Nanobody variants against a Rho termination factor-like N-terminal domain-containing protein

Target sequence: MPKYTVTNNAFLVQDGKVFKAGETIELTAEQAERLGNKVEATSETELSGKTVKELKEEAKMANIEGYSQMNKEELIAALAKDGEQEDEAAPTEDGEQD

Starting nanobody, numbered sequentially along the chain, as is the target: QVQLQESGGGLVQAGGSLRLSCAASRSILRYYRMNWYRQPPGMQRELVATISNKGRTDYADSVKGRFTISRDRARNTVYLQMNSLKPEDTGVYYCNAYRYKREIGKEWDYWGQGTQVTVSS

Co-folded model of the target and the binder:
């Protein structure tokens, strides 16, 4: 079952359970389409549909070392892991103290 | 390298709405924080809205409740829905893609060329 993340400014109810922003919910593709920007496919769901060439291009943009020698499964794992890390906001983290 | 192209700007009456788009030339939204900045006439550029690589959003106090940032990772596009526009929202709006990796001390910072938004009273 494809997994989706509930986006900011949304919460969803499925089978009596509340899913808040950032939580993962299982949806059919049709359900996700109807919800539009209230949900976003997880990295695993989205990346698994890409070719090795496309994944290597993303790995370059994500600054993944050694990506050129990785197979598809390795690329998906590295990209999903990198995308699960909260971005570092060095300029905004201490913006008031500048 | 990454190119960002804003569109959707224009002239609108106060109380109106606009939707800005920022198209990225590469698949970066999973890894980069995406920002909308604006530069009012004769003033410094200021952050308006931000969406993290994980999809978490935040806004400047002056636009909360009126503006919504969103994205479409499949289309490598970030949007800014601007409702209930005011004359003070006038300025050049810039899309920005930012990534910092502390462990290697590297920063990536890409800017679009901007799109003009003018709100008349």
């Amino acid at each position: 079952m494809p997994k989706y993340t509930v986006t900011n400014n949304a919460f969803l109810v499925q089978d009596g359970k509340v899913f808040k922003a950032g939580e993962t919910i299982e949806l059919t593709a049709e359900q996700a389409e109807r919800l539009g920007n209230k949900v976003e496919a997880t990295s695993e769901t989205e990346l698994s549909g890409k070719t090795v060439k496309e994944l290597k291009e993303e790995a370059k943009m994500a600054n993944i070392e050694g990506y050129s020698q990785m197979n598809k499964e390795e690329l998906i794992a590295a990209l999903a892991k990198d995308g699960e890390q909260e971005d570092e906001a060095a300029p905004t983290e201490d913006g008031e103290q500048d | 390298q990454v190119q960002l192209q804003e569109s959707g700007g224009g002239l609108v009456q106060a109380g109106g709405s606009l939707r800005l788009s920022c198209a990225a030339s590469r698949s970066i939204l999973r890894y980069y924080r995406m920002n909308w900045y604006r530069q009012p006439p004769g003033m410094q550029r200021e952050l308006v809205a931000t969406i993290s690589n994980k999809g978490r959003t935040d806004y400047a106090d002056s636009v909360k409740g009126r503006f919504t940032i969103s994205r479409d990772r499949a289309r490598n596009t970030v949007y800014l829905q601007m409702n209930s526009l005011k004359p003070e929202d006038t300025g050049v709006y810039y899309c920005n893609a930012y990534r910092y990796k502390r462990e290697i001390g590297k920063e990536w910072d890409y800017w679009g060329q901007g799109t003009q938004v003018t709100v008349s009273s």

All structures and binding outcomes described here came from computational prediction and were not measured.

Mutant 1. R102->G, in CDR3 of the nanobody, was predicted to be severely damaging. The arginine had rested against E88, in an acidic loop of the target, and without it the binder could not be placed reliably. Glycine removes the side chain and loosens the backbone, and either effect may have mattered. The starting design remained the template.

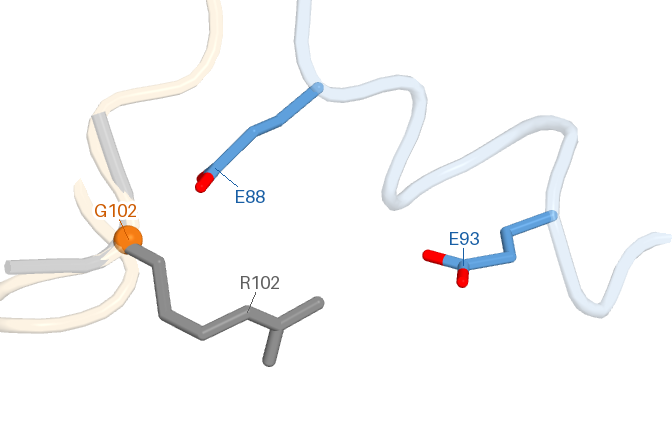
R102->G laid onto the template's pose near target E88 and E93, with the old side chain in gray, the new one in orange and target residues in blue. Throughout, dashed lines are the polar contacts of just the one model drawn; only those that persist from model to model count as bonds in the text.

Mutant 2. Y31->G in CDR1, together with R99->W in CDR3, brought a large predicted loss. Y31 had hydrogen-bonded to target E58 and lain against E58, A62, L79 and G83, while R99 had touched target A62 and formed a salt bridge with D82. The mutant's position on the target was uncertain. Losing the ring or losing the charge could each explain this, and neither change was kept.

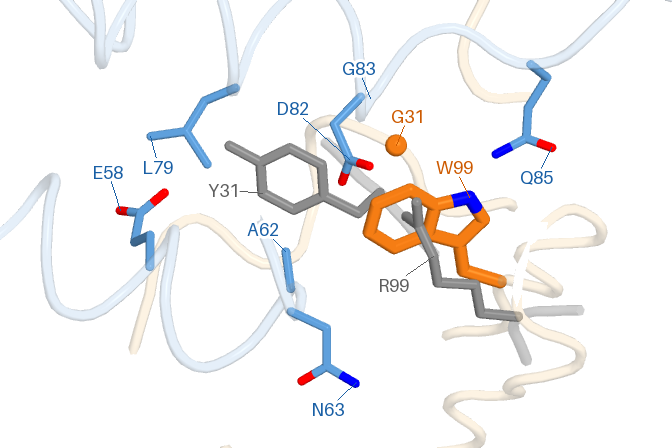
Y31->G and R99->W with target E58, A62, L79 and D82.

Mutant 3. The CDR1 changes I28->L and Y31->L were predicted to be tolerated, and the template stayed as it was. L28 did not maintain the isoleucine's contact with target M61, and L31 traded the tyrosine's contacts for one with target D82. New hydrogen bonds elsewhere, including binder S27 to target K50, may have offset these losses and that of the salt bridge from binder R30 to target E46. An aromatic ring at 31 did not appear essential.

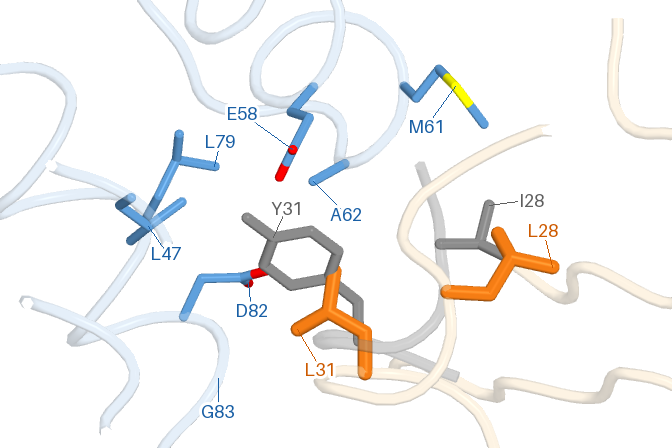
Y31->L and I28->L among target E58, M61, L79 and D82.

Mutant 4. With R30->L in CDR1, predicted affinity fell. The arginine had formed salt bridges with target E46 and E58, hydrogen-bonded to S43 and lain against L47, all helical residues. Leucine could in principle keep the nonpolar contact but none of the polar ones, which may be why no dependable binding arrangement emerged. The template kept R30.

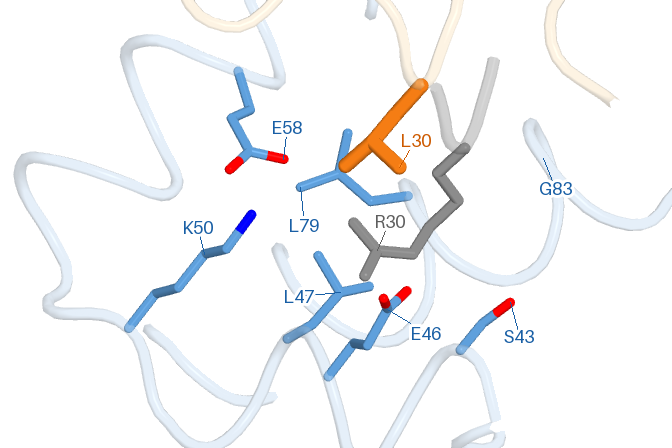
R30->L near target S43, E46, L47 and E58.

Mutant 5. R30->Y, at the same CDR1 position, came out behind in the prediction and was dropped. The binder's placement was again uncertain. Tyrosine is large and can donate a hydrogen bond, but it has no positive charge to offer target E46 and E58. Taken with the leucine result, this suggested that the site needed arginine's charge and reach more than bulk.

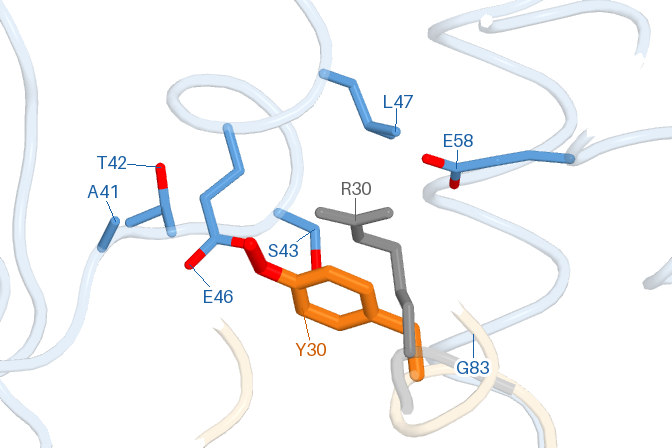
R30->Y beside target S43, E46, L47 and E58.

Mutant 6. Combining Y100->P and E107->G in CDR3 gave a predicted loss, so both were discarded. Y100 had leaned on target A90, whereas E107 had made no lasting contact, and the mutant could not be positioned with confidence. Proline restricts the backbone and glycine frees it, so an altered CDR3 shape was as plausible a cause as the missing ring.

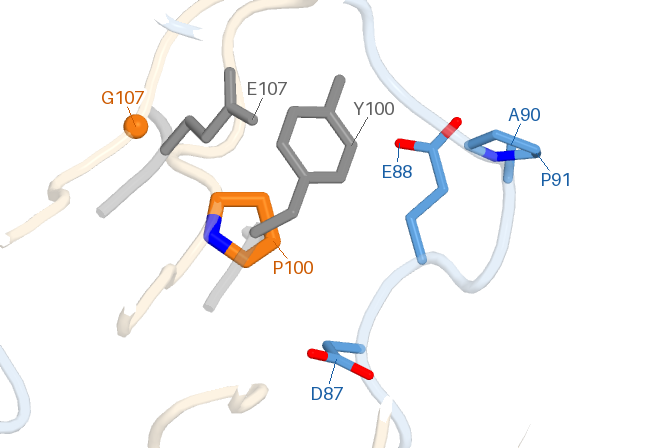
Y100->P and E107->G with target D87, E88, A90 and P91.

Mutant 7. R33->K in CDR1 left predicted affinity about level and was not adopted. Lysine still lay against target D87 but lacked the arginine's salt bridge to it. Elsewhere, binder Y98 picked up target A89, and binder R99 let go of target A62. A long, positive side chain seemed sufficient here, even without that particular ion pair.

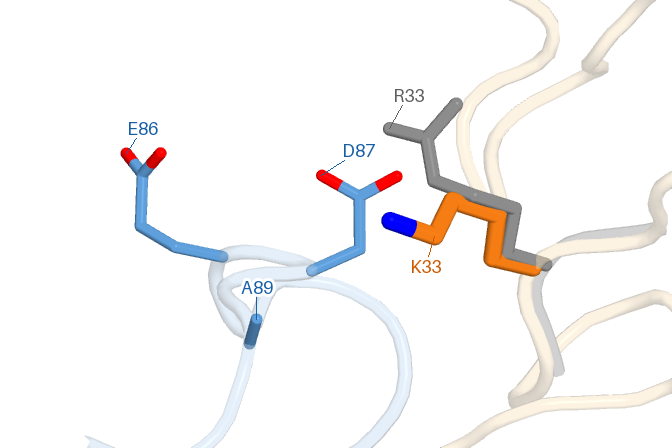
R33->K near target E86, D87 and A89.

Mutant 8. The mutant with Y31->F in CDR1 and R102->E in CDR3 was predicted to bind worse, and the template was retained. Its binding arrangement was unresolved. Phenylalanine lacks the hydroxyl with which Y31 had bonded to target E58, while glutamate put a negative charge where R102 had met target E88. Since leucine at 31 had been tolerated in mutant 3, the charge reversal was the likelier culprit, although it was not tested alone.

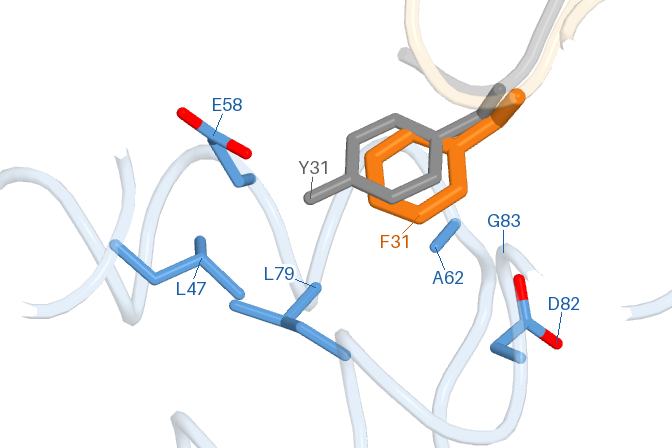
Y31->F among target E58, A62, L79 and D82.

Mutant 9. N53->R and T57->I, both in CDR2, were predicted to be advantageous and entered the template together. N53 had hydrogen-bonded to the target backbone at G83, Q85 and D87. R53 also bound backbone, at D82, Q85, E86 and D87, and added salt bridges with D82 and D87. I57 only grazed target N8, where threonine had made no regular contact. Binder K54 gained a salt bridge to target E86, while binder K101 lost its own to D82. The contacts pointed to R53 as the main contributor, probably because it combined hydrogen bonding with a charge suited to this acidic stretch.

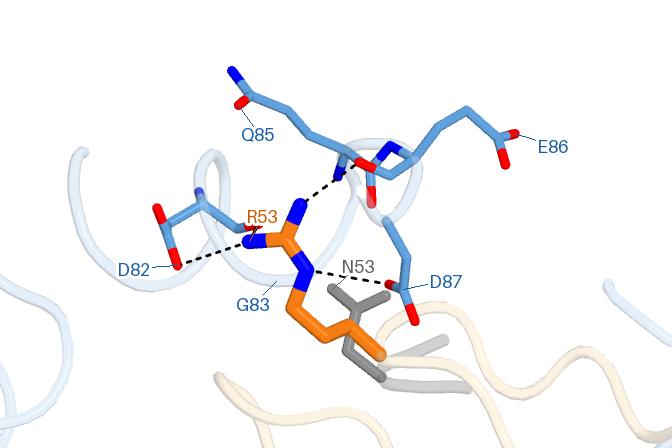
N53->R with target D82, Q85, E86 and D87.

Mutant 10. R99->E in CDR3 made predicted affinity fall sharply and was rejected. The salt bridge to target D82 gave way to a close approach of like charges. E99 did hydrogen-bond to target N63, and binder K101 regained its salt bridge to D82, but other hydrogen bonds from binder R73, K101 and R102 disappeared. This single change suggested that the position facing D82 favored a positive charge.

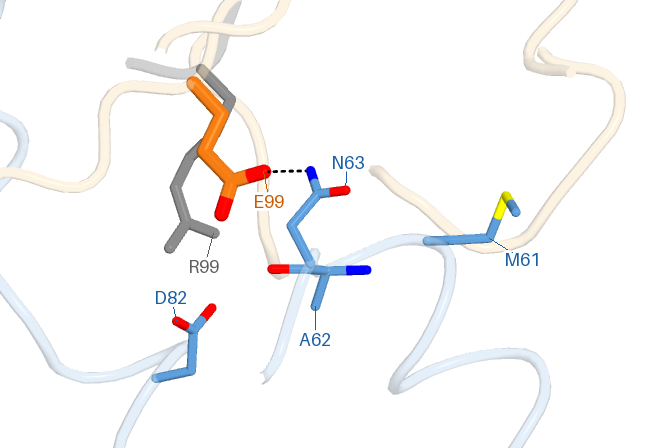
R99->E near target A62, N63 and D82.

Mutant 11. S52->R with I57->V, both in CDR2, came out ahead in the prediction and became the template. R52 settled against target D87, which serine had only brushed, and the smaller V57 made fuller contact with target N8 than isoleucine had. Binder framework residue S70 also reached target N37. R52 formed no salt bridge, so any benefit from it presumably came from closer fit and general attraction to the acidic loop. The gain could not be divided between the changes.

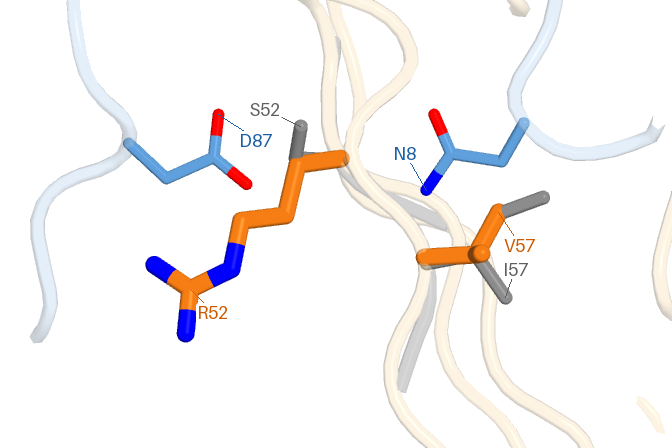
S52->R and I57->V with target D87 and N8.

Mutant 12. R52->S in CDR2, paired with W108->Y in CDR3, was predicted to be very damaging, and the template kept both its residues. S52 hardly reached target D87. Y108 preserved the tryptophan's contact with target N63 and added a hydrogen bond, but binder Y31, K54 and S70 lost contact with target D82, Q85 and N37, respectively. The reversion at 52 was the more obvious suspect, though a cost from the smaller ring at 108 could not be excluded.

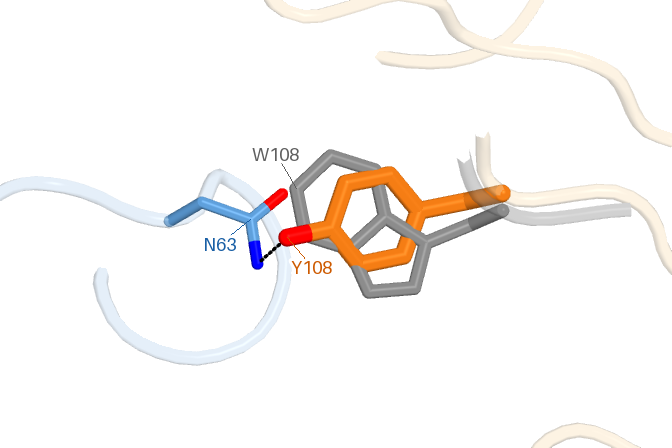
W108->Y beside target N63.

Mutant 13. For R30->E in CDR1, the predicted loss was large, and the change was set aside. An acid now stood where arginine had bridged target E46 and E58 and contacted S43 and L47, and the binder had no reliable placement. Repulsion from those glutamates was the likely reason. Together with the leucine and tyrosine results, this supported a need for positive charge at 30.

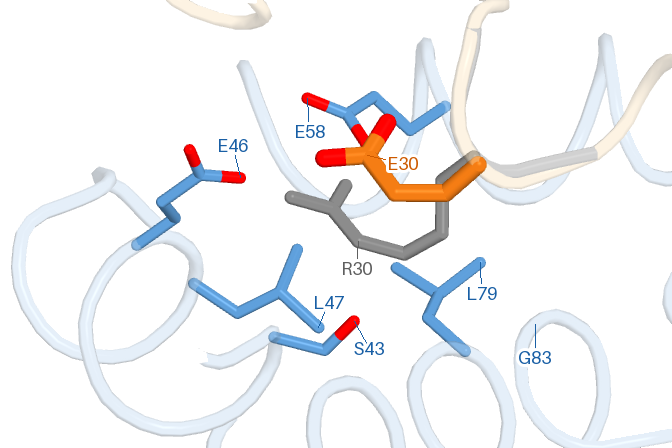
R30->E laid onto the template's pose near target S43, E46, L47 and E58.

Mutant 14. R33->K in CDR1 and G55->S in CDR2 were predicted to be tolerated, with no clear gain, so the template was unchanged. K33 stayed against target D87 but formed its salt bridge with D98 instead. S55 hydrogen-bonded to target E40, whereas glycine had only skimmed N8, and binder R73 lost a hydrogen bond to the backbone of target A41. As in mutant 7, lysine seemed an adequate substitute at 33.

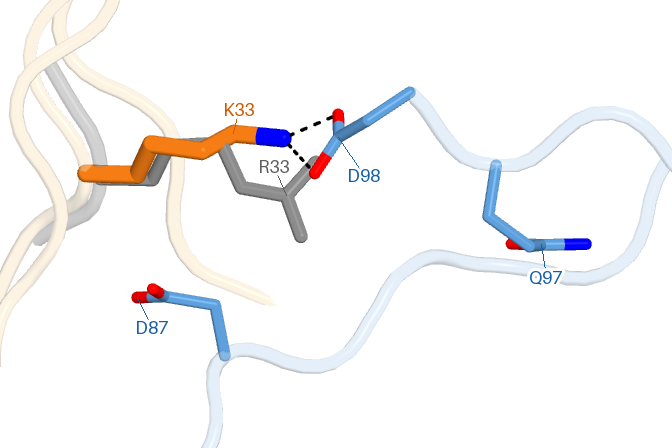
R33->K with target D87, Q97 and D98.

Mutant 15. Y31->H in CDR1 raised predicted affinity and was carried into the template. Histidine kept the tyrosine's hydrogen bond to target E58 and its contacts with E58, A62, L79 and D82, and it added a hydrogen bond to D82. With no other change present, the gain belonged to this one. Its compact ring, with two nitrogens available for hydrogen bonding, probably suited a partly nonpolar site flanked by acids.

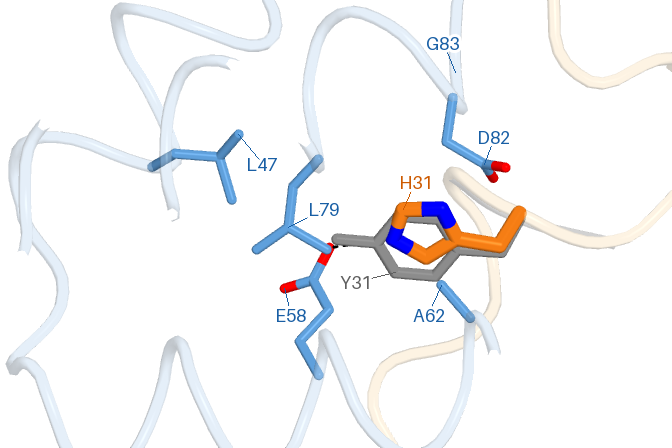
Y31->H among target E58, A62, L79 and D82.

Mutant 16. The CDR1 pair I28->T and R33->S came out far behind in the prediction and was not kept. T28 made only glancing contact with target M61, and S33 lost the arginine's salt bridges to target D87 and D98. The binder shifted: its H31 and Y32 moved onto M61, while R26 left M61 and R30 lost its hydrogen bond to target S43. Earlier mutants had tolerated leucine at 28, despite its lost contact, and lysine at 33, so removing the charge at 33 was a plausible but unproven cause.

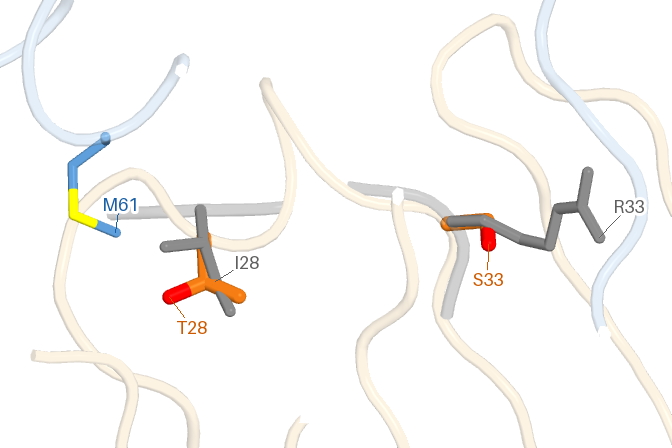
R33->S and I28->T near target M61, with the template laid onto the new pose.

Mutant 17. With R30->L in CDR1 and R52->S in CDR2, the nanobody was predicted to bind much worse, and the template stood. The changes removed the arginine bridging target E46 and E58 and the one resting on D87, leaving the binder's position uncertain. R30->L had already been damaging alone, so the result said little about the separate cost of R52->S.

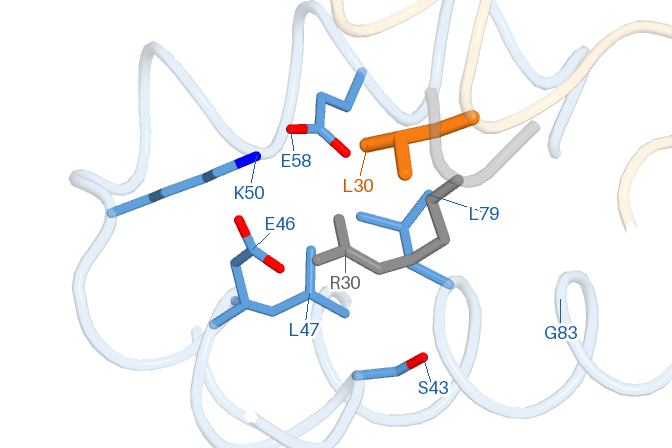
R30->L with target S43, E46, L47 and E58.

The best design overall was mutant 15, which differed from the start by Y31->H, S52->R, N53->R and T57->V. It was predicted to bind far better than the starting nanobody, with a confidently modelled interface.

Final sequence: QVQLQESGGGLVQAGGSLRLSCAASRSILRHYRMNWYRQPPGMQRELVATIRRKGRVDYADSVKGRFTISRDRARNTVYLQMNSLKPEDTGVYYCNAYRYKREIGKEWDYWGQGTQVTVSS

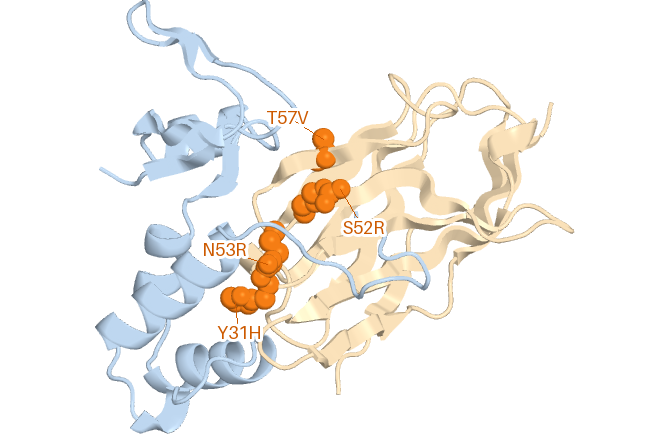
The final complex, with the target in pale blue, the binder in pale orange and side chains that differ from the start as orange spheres.

Overall, the predictions favored a binder that met this acidic surface with long, positive side chains. On the target's helices, they favored binder R30 between E46 and E58, R99 facing D82, and a hydrogen-bonding histidine at 31 between E58 and D82. Along the target's acidic loop, they favored binder R53 reaching D82, D87 and the backbone, R52 against D87, arginine or lysine at 33, and R102 against E88. The evidence for R52 and R53 came only from paired changes.

Other contacts supported this core in the model. Binder I28, V57, Y100 and W108 supplied nonpolar or aromatic surface against target M61, N8, A90 and N63, respectively, though none was changed alone. Binder K54 paired with target E86, and framework R71 and R73 with E40, but these were never varied.

The predictions argued against acids at binder positions 30 and 99, leucine or tyrosine at 30, and glycine at 102. Less directly, they disfavored an acid at 102, serine at 33 or 52, glycine at 31, tryptophan at 99 and proline at 100. A new hydrogen bond did not by itself ensure a predicted gain, and the most consistent preference was for keeping positive charge opposite the target's acids.